The target is a bacterial antitoxin of the HicB family, possibly a single domain of it, with the sequence: MEYKGYVGKVEFDDEAGIFHGEVLDTRDVITFQGSSVAELKTAFQESIDDYLAFCKQRGEEPNKPFSGQFVARIPPELHRQVNLAASISGKSLNAWVVEQLQAAVAHIKSMKAAKTTRKGKQKSQRAEKHA

The starting binder is a 74-residue miniprotein with the sequence: MEELSIERLKELVREYGYRPIHEKDLELIAELIKGALAEVHRKSDGSMYATFYRPDGSSFVILVTKKGNLQIYR

The predicted pose of the binder on its target:
């Protein structure tokens, strides 16, 4: 569901017997709840309006969902090189850049997974030494 | 200002007549409030909020609207 540019996702909480809603892709957390479609729509809109009102009261800009658009300023030589690389690969500049960013993010995630596993083993080994 | 525990927050929500905070949100709140000191406020419209101050001088706000909807302002 959508209201004033915000998108909400709803999940059924079987244990609580209610639908729990959350606004997507914002730094701030905005939630809502309801037991019917009509109640959920009302709660979603009211929660967004309350959020915007409190931001205004605080003098803070409301968070907007990540648009997927941003501006990067890069050296002119690198810009030419990236443009050439995309052309050689048969891809648009945007498609080539997206592919590289996806690979970089995936690499960071795999490094964090490996570090977590190593840290867990080290903690267990030290506990044994103290025993 | 004082540390506001997750259990104390749940008590305040109940005392003010709001719906219980969803378990998923409680897990997030528990992580966010570690090491922070809080000031609790009640608004005239029936909502409540708590401003949390981190040791590094940054702050964030947890709000429960008059309808019981949880919001976190980072």
């Amino acid at each position: 569901m959508e209201y004033k540019g915000y998108v909400g996702k709803v999940e059924f909480d079987d244990e609580a017997g209610i639908f729990h809603g959350e606004v997507l892709d914002t730094r701030d957390v905005i939630t809502f709840q309801g037991s019917s479609v009509a109640e959920l729509k009302t709660a979603f809109q009211e929660s967004i309006d309350d959020y915007l009102a409190f931001c205004k009261q605080r003098g803070e800009e409301p968070n907007k969902p990540f648009s997927g658009q941003f501006v990067a300023r890069i050296p002119p030589e690198l810009h030419r090189q990236v443009n050439l690389a995309a052309s050689i690969s048969g891809k648009s500049l945007n498609a080539w850049v997206v592919e590289q960013l996806q690979a970089a993010v995936a690499h960071i995630k795999s490094m964090k997974a490996a570090k977590t596993t190593r840290k867990g083993k080290q903690k267990s080994q030290r506990a044994e030494k103290h025993a | 200002m004082e540390e506001l525990s997750i259990e104390r927050l749940k008590e305040l929500v109940r005392e003010y007549g709001y719906r219980p905070i969803h378990e998923k949100d409680l897990e997030l709140i528990a992580e966010l409030i570690k090491g922070a000191l809080a000031e609790v406020h009640r608004k005239s419209d029936g909502s409540m909020y708590a401003t949390f101050y981190r040791p590094d001088g940054s702050s964030f706000v947890i709000l429960v609207t008059k309808k019981g909807n949880l919001q976190i302002y980072r």

The site combines a β-strand of the target with a neighboring helix. The binder's fourth strand pairs with the target strand, through backbone hydrogen bonds from binder Leu70 and Ile72 to target Thr31 and Val29. Against the helix, binder Gln71 hydrogen-bonds to target Ser47, while binder Tyr49, Val61, Leu63 and Tyr73 gather around target Phe54. To one side, binder His22 meets target Asp13 and His20, and binder Lys24 forms a salt bridge with target Glu22.

All structures, and all judgments of whether a swap raises or lowers binding, are computed rather than measured. Each mutant is compared with the parent sequence, meaning the best design up to that point.

Binding is first evaluated for Pro20Ala/Thr65Tyr/Leu70Glu, which is predicted to hurt it severely. In the parent, Pro20 only grazes target Gln33, Thr65 rests against target Asp50, and Leu70 belongs to the paired strand. The mutant cannot be placed reliably on the target, so its contacts are unknown. A bulky ring beside the target helix or a new charge in the strand could be responsible.

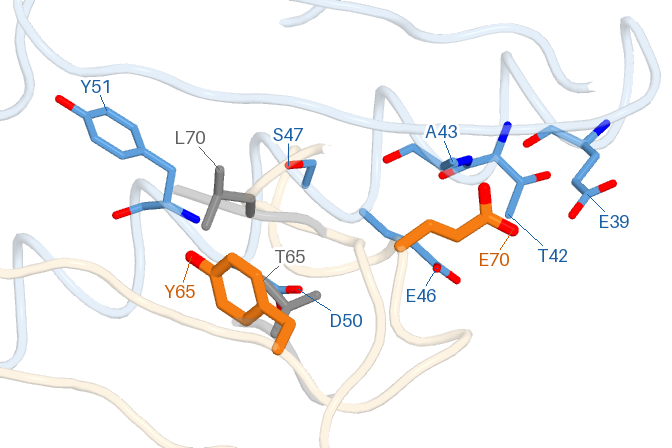
Leu70Glu and Thr65Tyr are laid onto the parent's pose, with old side chains in gray, new ones in orange, and target residues including Glu46, Ser47 and Asp50 in blue. Only one of the repeated predictions is pictured each time, with dashes for its possible hydrogen bonds; some don't hold up in repeat predictions, and the text doesn't count them.

Carrying Asp25Glu/Lys67Glu/Leu70Lys, the binder is expected to be far weaker than the parent sequence. Again no dependable complex emerges. Charges of both signs at binder position 70 have now accompanied this result, which suggests that it suits a nonpolar residue, although Lys67Glu may also introduce repulsion from nearby target Glu46.

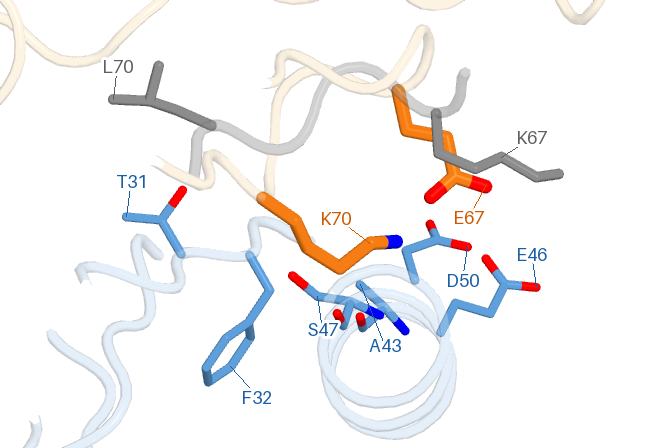
Leu70Lys and Lys67Glu are superimposed on the parent's pose near target Thr31, Glu46 and Asp50.

With Gln71Phe/Ile72Thr, the modelled hold on the target loosens greatly. Binder Thr72 preserves the backbone pairing with target Val29. The new phenylalanine touches target Ile30, Asp50, Tyr51 and Phe54, but cannot reproduce glutamine's hydrogen bonds to the side chain and backbone of target Ser47. The salt bridge from binder Lys24 also disappears. Added nonpolar contact seems a poor exchange for these polar links.

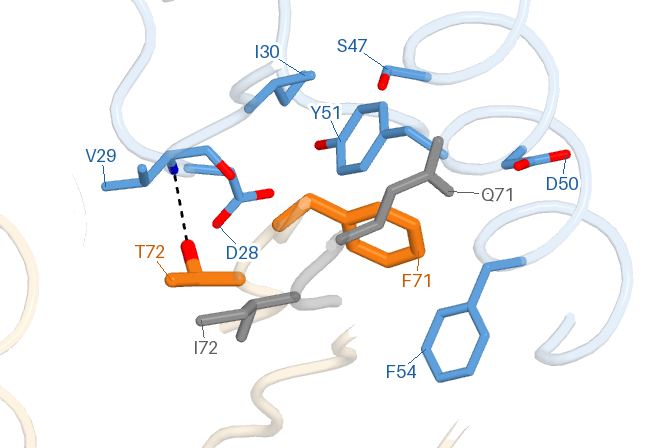
Gln71Phe and Ile72Thr are shown with target Val29, Ile30, Ser47 and Tyr51.

As the calculation has it, Gln71Tyr/Tyr73Phe is a loss for binding. Binder Tyr71 still hydrogen-bonds to the backbone of target Ser47, but not to its side chain. Binder Phe73 stays against target Tyr51 while exchanging target Phe54 and Cys55 for Arg58. Either change could impair the fit along the helix.

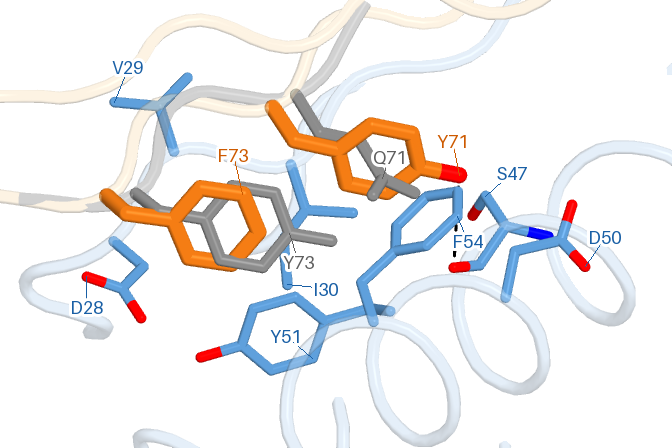
Gln71Tyr and Tyr73Phe appear beside target Ile30, Ser47, Tyr51 and Phe54.

Once His22Ser/Asn69Met/Tyr73Phe is made, the predicted interaction is badly undermined. This time binder Phe73 keeps the partners that tyrosine had, and binder Met69 remains on target Phe32. The small serine, however, gives up histidine's hydrogen bond to target Asp13 and scarcely reaches target His20, and binder Lys24 loses its salt bridge. Much of the damage may lie on this flank, though the swaps cannot be separated.

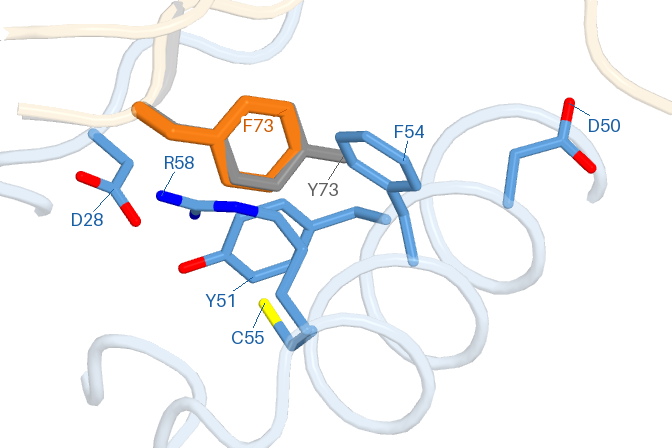
Tyr73Phe is shown among target Tyr51, Phe54, Cys55 and Arg58.

Evaluation of Glu23Asn/Gln71Phe predicts serious harm to binding. Asparagine removes a close approach of like charges between binder Glu23 and target Glu15, which in principle is favorable. Yet phenylalanine again forfeits the hydrogen bonds to target Ser47, while binder Tyr73 leaves target Tyr51 and the binder's Lys24 salt bridge breaks. The recurrence casts suspicion on Gln71Phe.

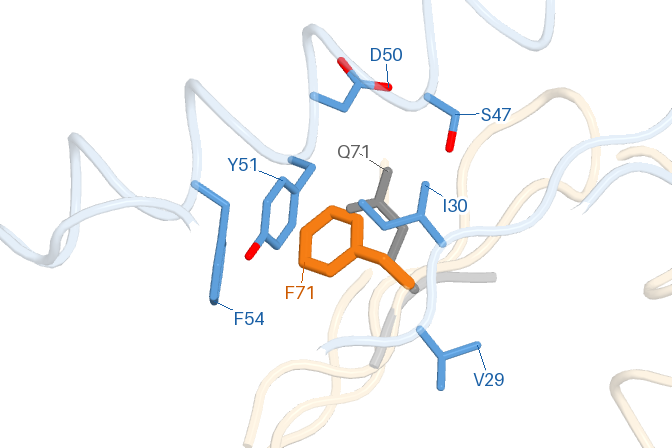
Gln71Phe is seen with target Ile30, Ser47, Asp50, Tyr51 and Phe54.

Carrying Leu28Trp/Arg74Glu, the binder is predicted to be much weaker than its parent. Binder Leu28 originally just brushes target Val29, while the binder's terminal Arg74 lies against target Arg27 and makes a backbone hydrogen bond with target Asp28. The mutant has no trustworthy bound arrangement. Glutamate may be repelled by that aspartate, or tryptophan may be too large for its place in the binder's second helix.

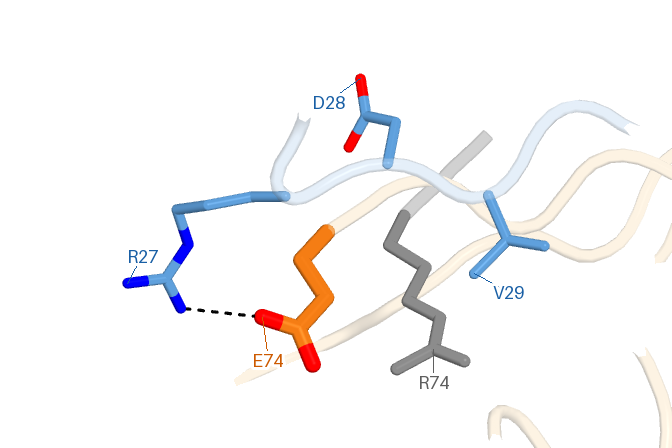
Arg74Glu is drawn next to target Arg27, Asp28 and Val29.

With Gln71Val/Arg74Asn, the computed grip slackens sharply. Valine contacts target Ile30 and Tyr51 but has no polar group to offer target Ser47. Asparagine retains the backbone hydrogen bond with target Asp28 and loses the contact with target Arg27. Since a small residue at binder position 71 also appears in a losing mutant, excess bulk is unlikely to be the whole explanation there.

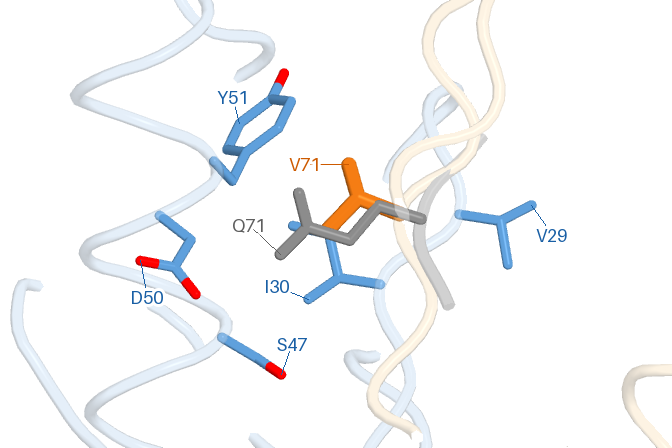
Gln71Val is shown with target Ile30, Ser47 and Tyr51.

By the model's account, Lys43Glu/Leu70Ala is a setback for binding. Binder Glu43 hydrogen-bonds to target Gln57 as lysine did, and binder Ala70 keeps the backbone pairing with target Thr31. The contacts do not explain the loss. Alanine's lower preference for β-strands is one possible cause.

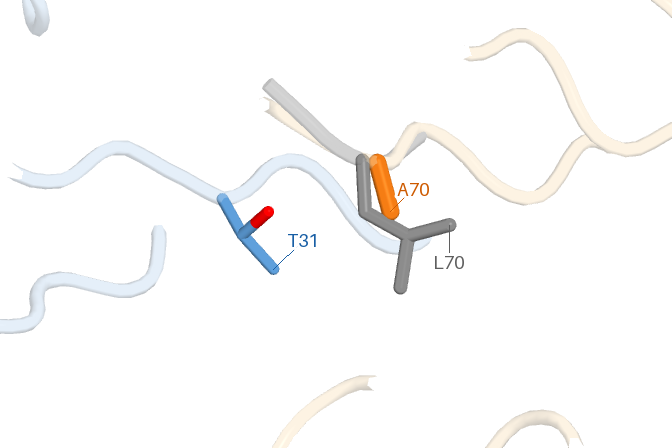
Leu70Ala appears opposite target Thr31.

Once Ser58Thr/Lys67His/Asn69Phe is made, the predicted interaction is strengthened. Where binder Asn69 touched target Phe32 and Ser47, phenylalanine also covers target Thr31, Gln33 and Ala43, spanning strand and helix. Binder Lys67 hardly reached target Glu46, whereas histidine rests against it and hydrogen-bonds to target Asp50. Binder position 58 has no persistent contact before or after, so the gain probably comes from one or both of the new rings. This mutant becomes the parent sequence.

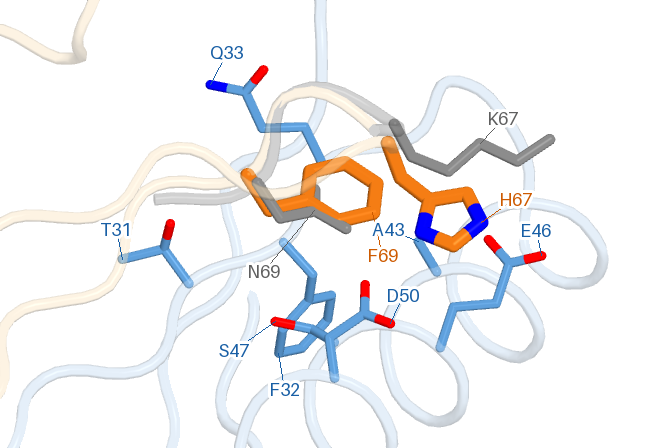
Asn69Phe and Lys67His are shown with target Thr31, Phe32, Gln33, Ala43, Glu46, Ser47 and Asp50.

Binding is next evaluated for Arg19Thr/Val61Tyr, which is computed to reduce it. Threonine loses arginine's faint contacts with target Gln33 and Glu39. Tyrosine keeps valine's contact with target Phe54 and adds hydrogen bonds to target Arg58 and Glu60. However, the binder shifts, and its Phe69 leaves target Phe32, Gln33 and Ala43. New bonds at one end of the helix apparently fail to repay the packing lost at the other.

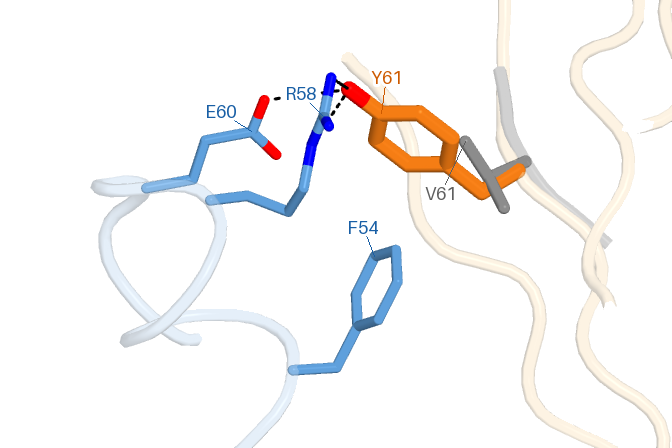
Val61Tyr is drawn with target Phe54, Arg58 and Glu60.

Carrying Asp25His/Tyr49Pro, the design is expected to bind more strongly than the parent sequence. Binder Asp25, in the second helix, only skimmed target His20 and Thr31, whereas histidine settles against that threonine. It also removes a negative charge facing a rather acidic target surface. Proline, in the binder's second strand, maintains tyrosine's contact with target Phe54. The histidine offers the readier explanation, but neither swap is tested alone. Both are carried forward in the new parent.

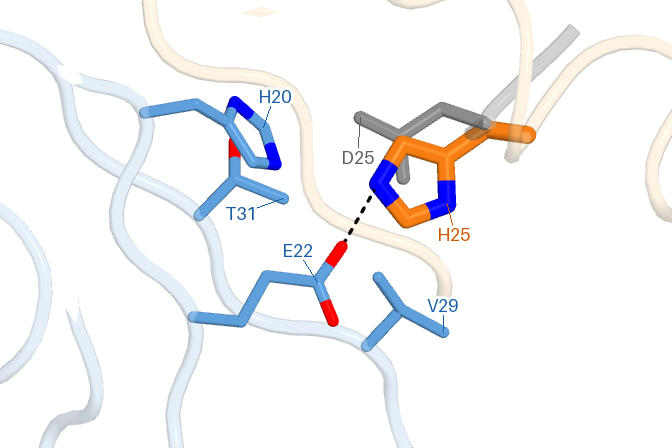
Asp25His is seen beside target His20, Glu22, Val29 and Thr31.

With Leu28Tyr/Phe69Leu, the predicted hold loosens. Binder Tyr28 finds no lasting partner on the target. Binder Leu69 touches Ala43, Glu46 and Ser47 on the target helix, but lets go of Thr31, Phe32 and Gln33 on the target strand. Leucine seems unable to span both surfaces as the broader ring does.

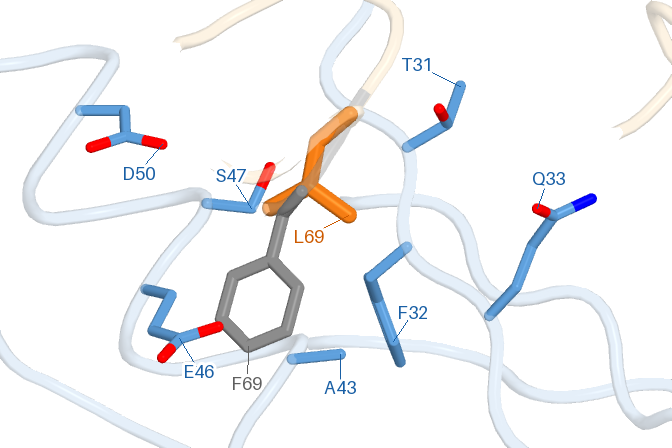
Phe69Leu is shown with target Thr31, Phe32, Gln33, Ala43, Glu46 and Ser47.

On the computed evidence, Lys66Arg/Leu70Met is a loss for binding. Arginine gains a salt bridge with target Glu46, but the binder sits differently. Its Met70 lies against target Ile30, Ser47, Asp50 and Tyr51 instead of pairing with target Thr31, and its His67 loses the hydrogen bond to target Asp50. Disturbed strand pairing plausibly outweighs the new contacts.

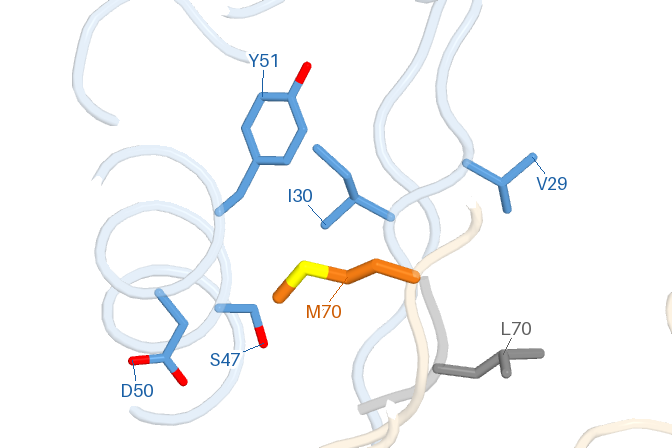
Leu70Met is shown near target Ile30, Ser47, Asp50 and Tyr51, with the parent laid onto the mutant's pose.

Once Glu23Val/Phe69Leu/Ile72Leu is made, the modelled interaction is greatly weakened. Valine removes the like-charge approach to target Glu15, and binder Leu72 still pairs with target Val29. Binder Leu69 now keeps target Phe32 and Gln33 but loses the helix, again covering only part of phenylalanine's footprint. Binder Leu63 and Thr65 also part from target Phe54 and Asp50, which may help explain the size of the loss.

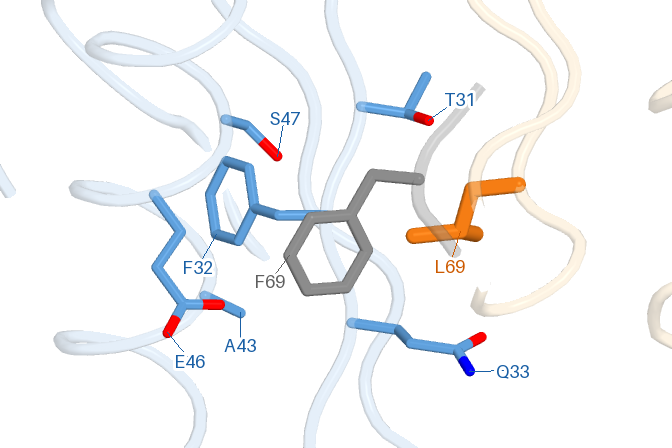
Phe69Leu appears in this mutant alongside target Phe32, Gln33, Ala43 and Ser47.

Evaluation of Leu28Lys/Gln71Leu predicts weaker binding. Lysine, like the leucine it replaces, makes only glancing contact with target Val29. Binder Leu71 lacks glutamine's hydrogen bonds to target Ser47 and instead pairs its backbone with target Val29, while binder His67 pairs with target Gln33. The strand appears to have slipped out of its former register, and binder Phe69 loses target Phe32.

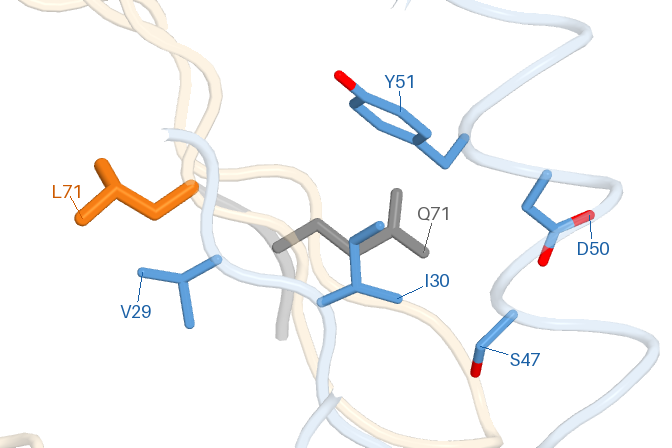
Gln71Leu is drawn with target Val29, Ile30, Ser47 and Tyr51.

The best design overall carries Asp25His/Tyr49Pro/Ser58Thr/Lys67His/Asn69Phe. It is predicted to bind far better than the starting binder, and its interface is modelled with confidence. Its sequence is: MEELSIERLKELVREYGYRPIHEKHLELIAELIKGALAEVHRKSDGSMPATFYRPDGTSFVILVTKHGFLQIYR

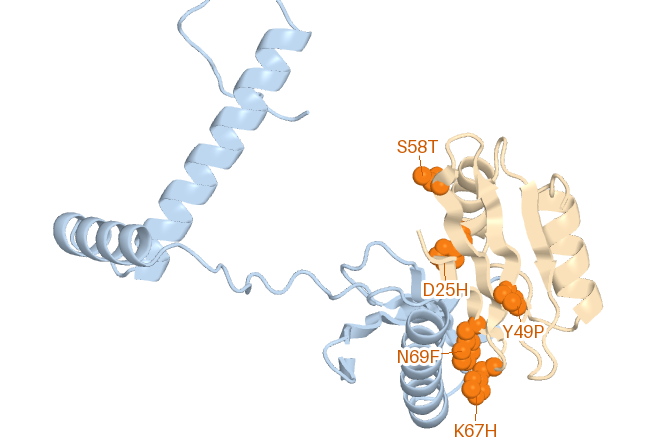
The whole final complex is shown with the target in pale blue, the binder in pale orange, and side chains that differ from the start as orange spheres.

The predictions favor a binder that pairs with the target strand while its side chains grip the adjacent helix. Binder Leu70 and Ile72 supply the pairing with target Thr31 and Val29. Binder position 71 is best served by glutamine, which hydrogen-bonds to target Ser47, and position 69 by an aromatic ring broad enough to reach both strand and helix. Binder Pro49, Val61, Leu63 and Tyr73 provide a largely nonpolar surface for target Phe54. Around this core, the favored binder has histidines at 22, 25 and 67, against target His20, Thr31 and Asp50 respectively, a positive Lys24 for target Glu11 and Glu22, and Arg74 beside target Arg27 and Asp28.

The cautions are inferences, since every swap is made alongside others. The predictions disfavor replacing binder Leu70, especially with a charged residue, exchanging Gln71 for an aliphatic or aromatic side chain, reducing Phe69 to leucine, and giving up His22 or Arg74. They also disfavor peripheral hydrogen bonds and salt bridges that come at the cost of moving the binder off its central contacts.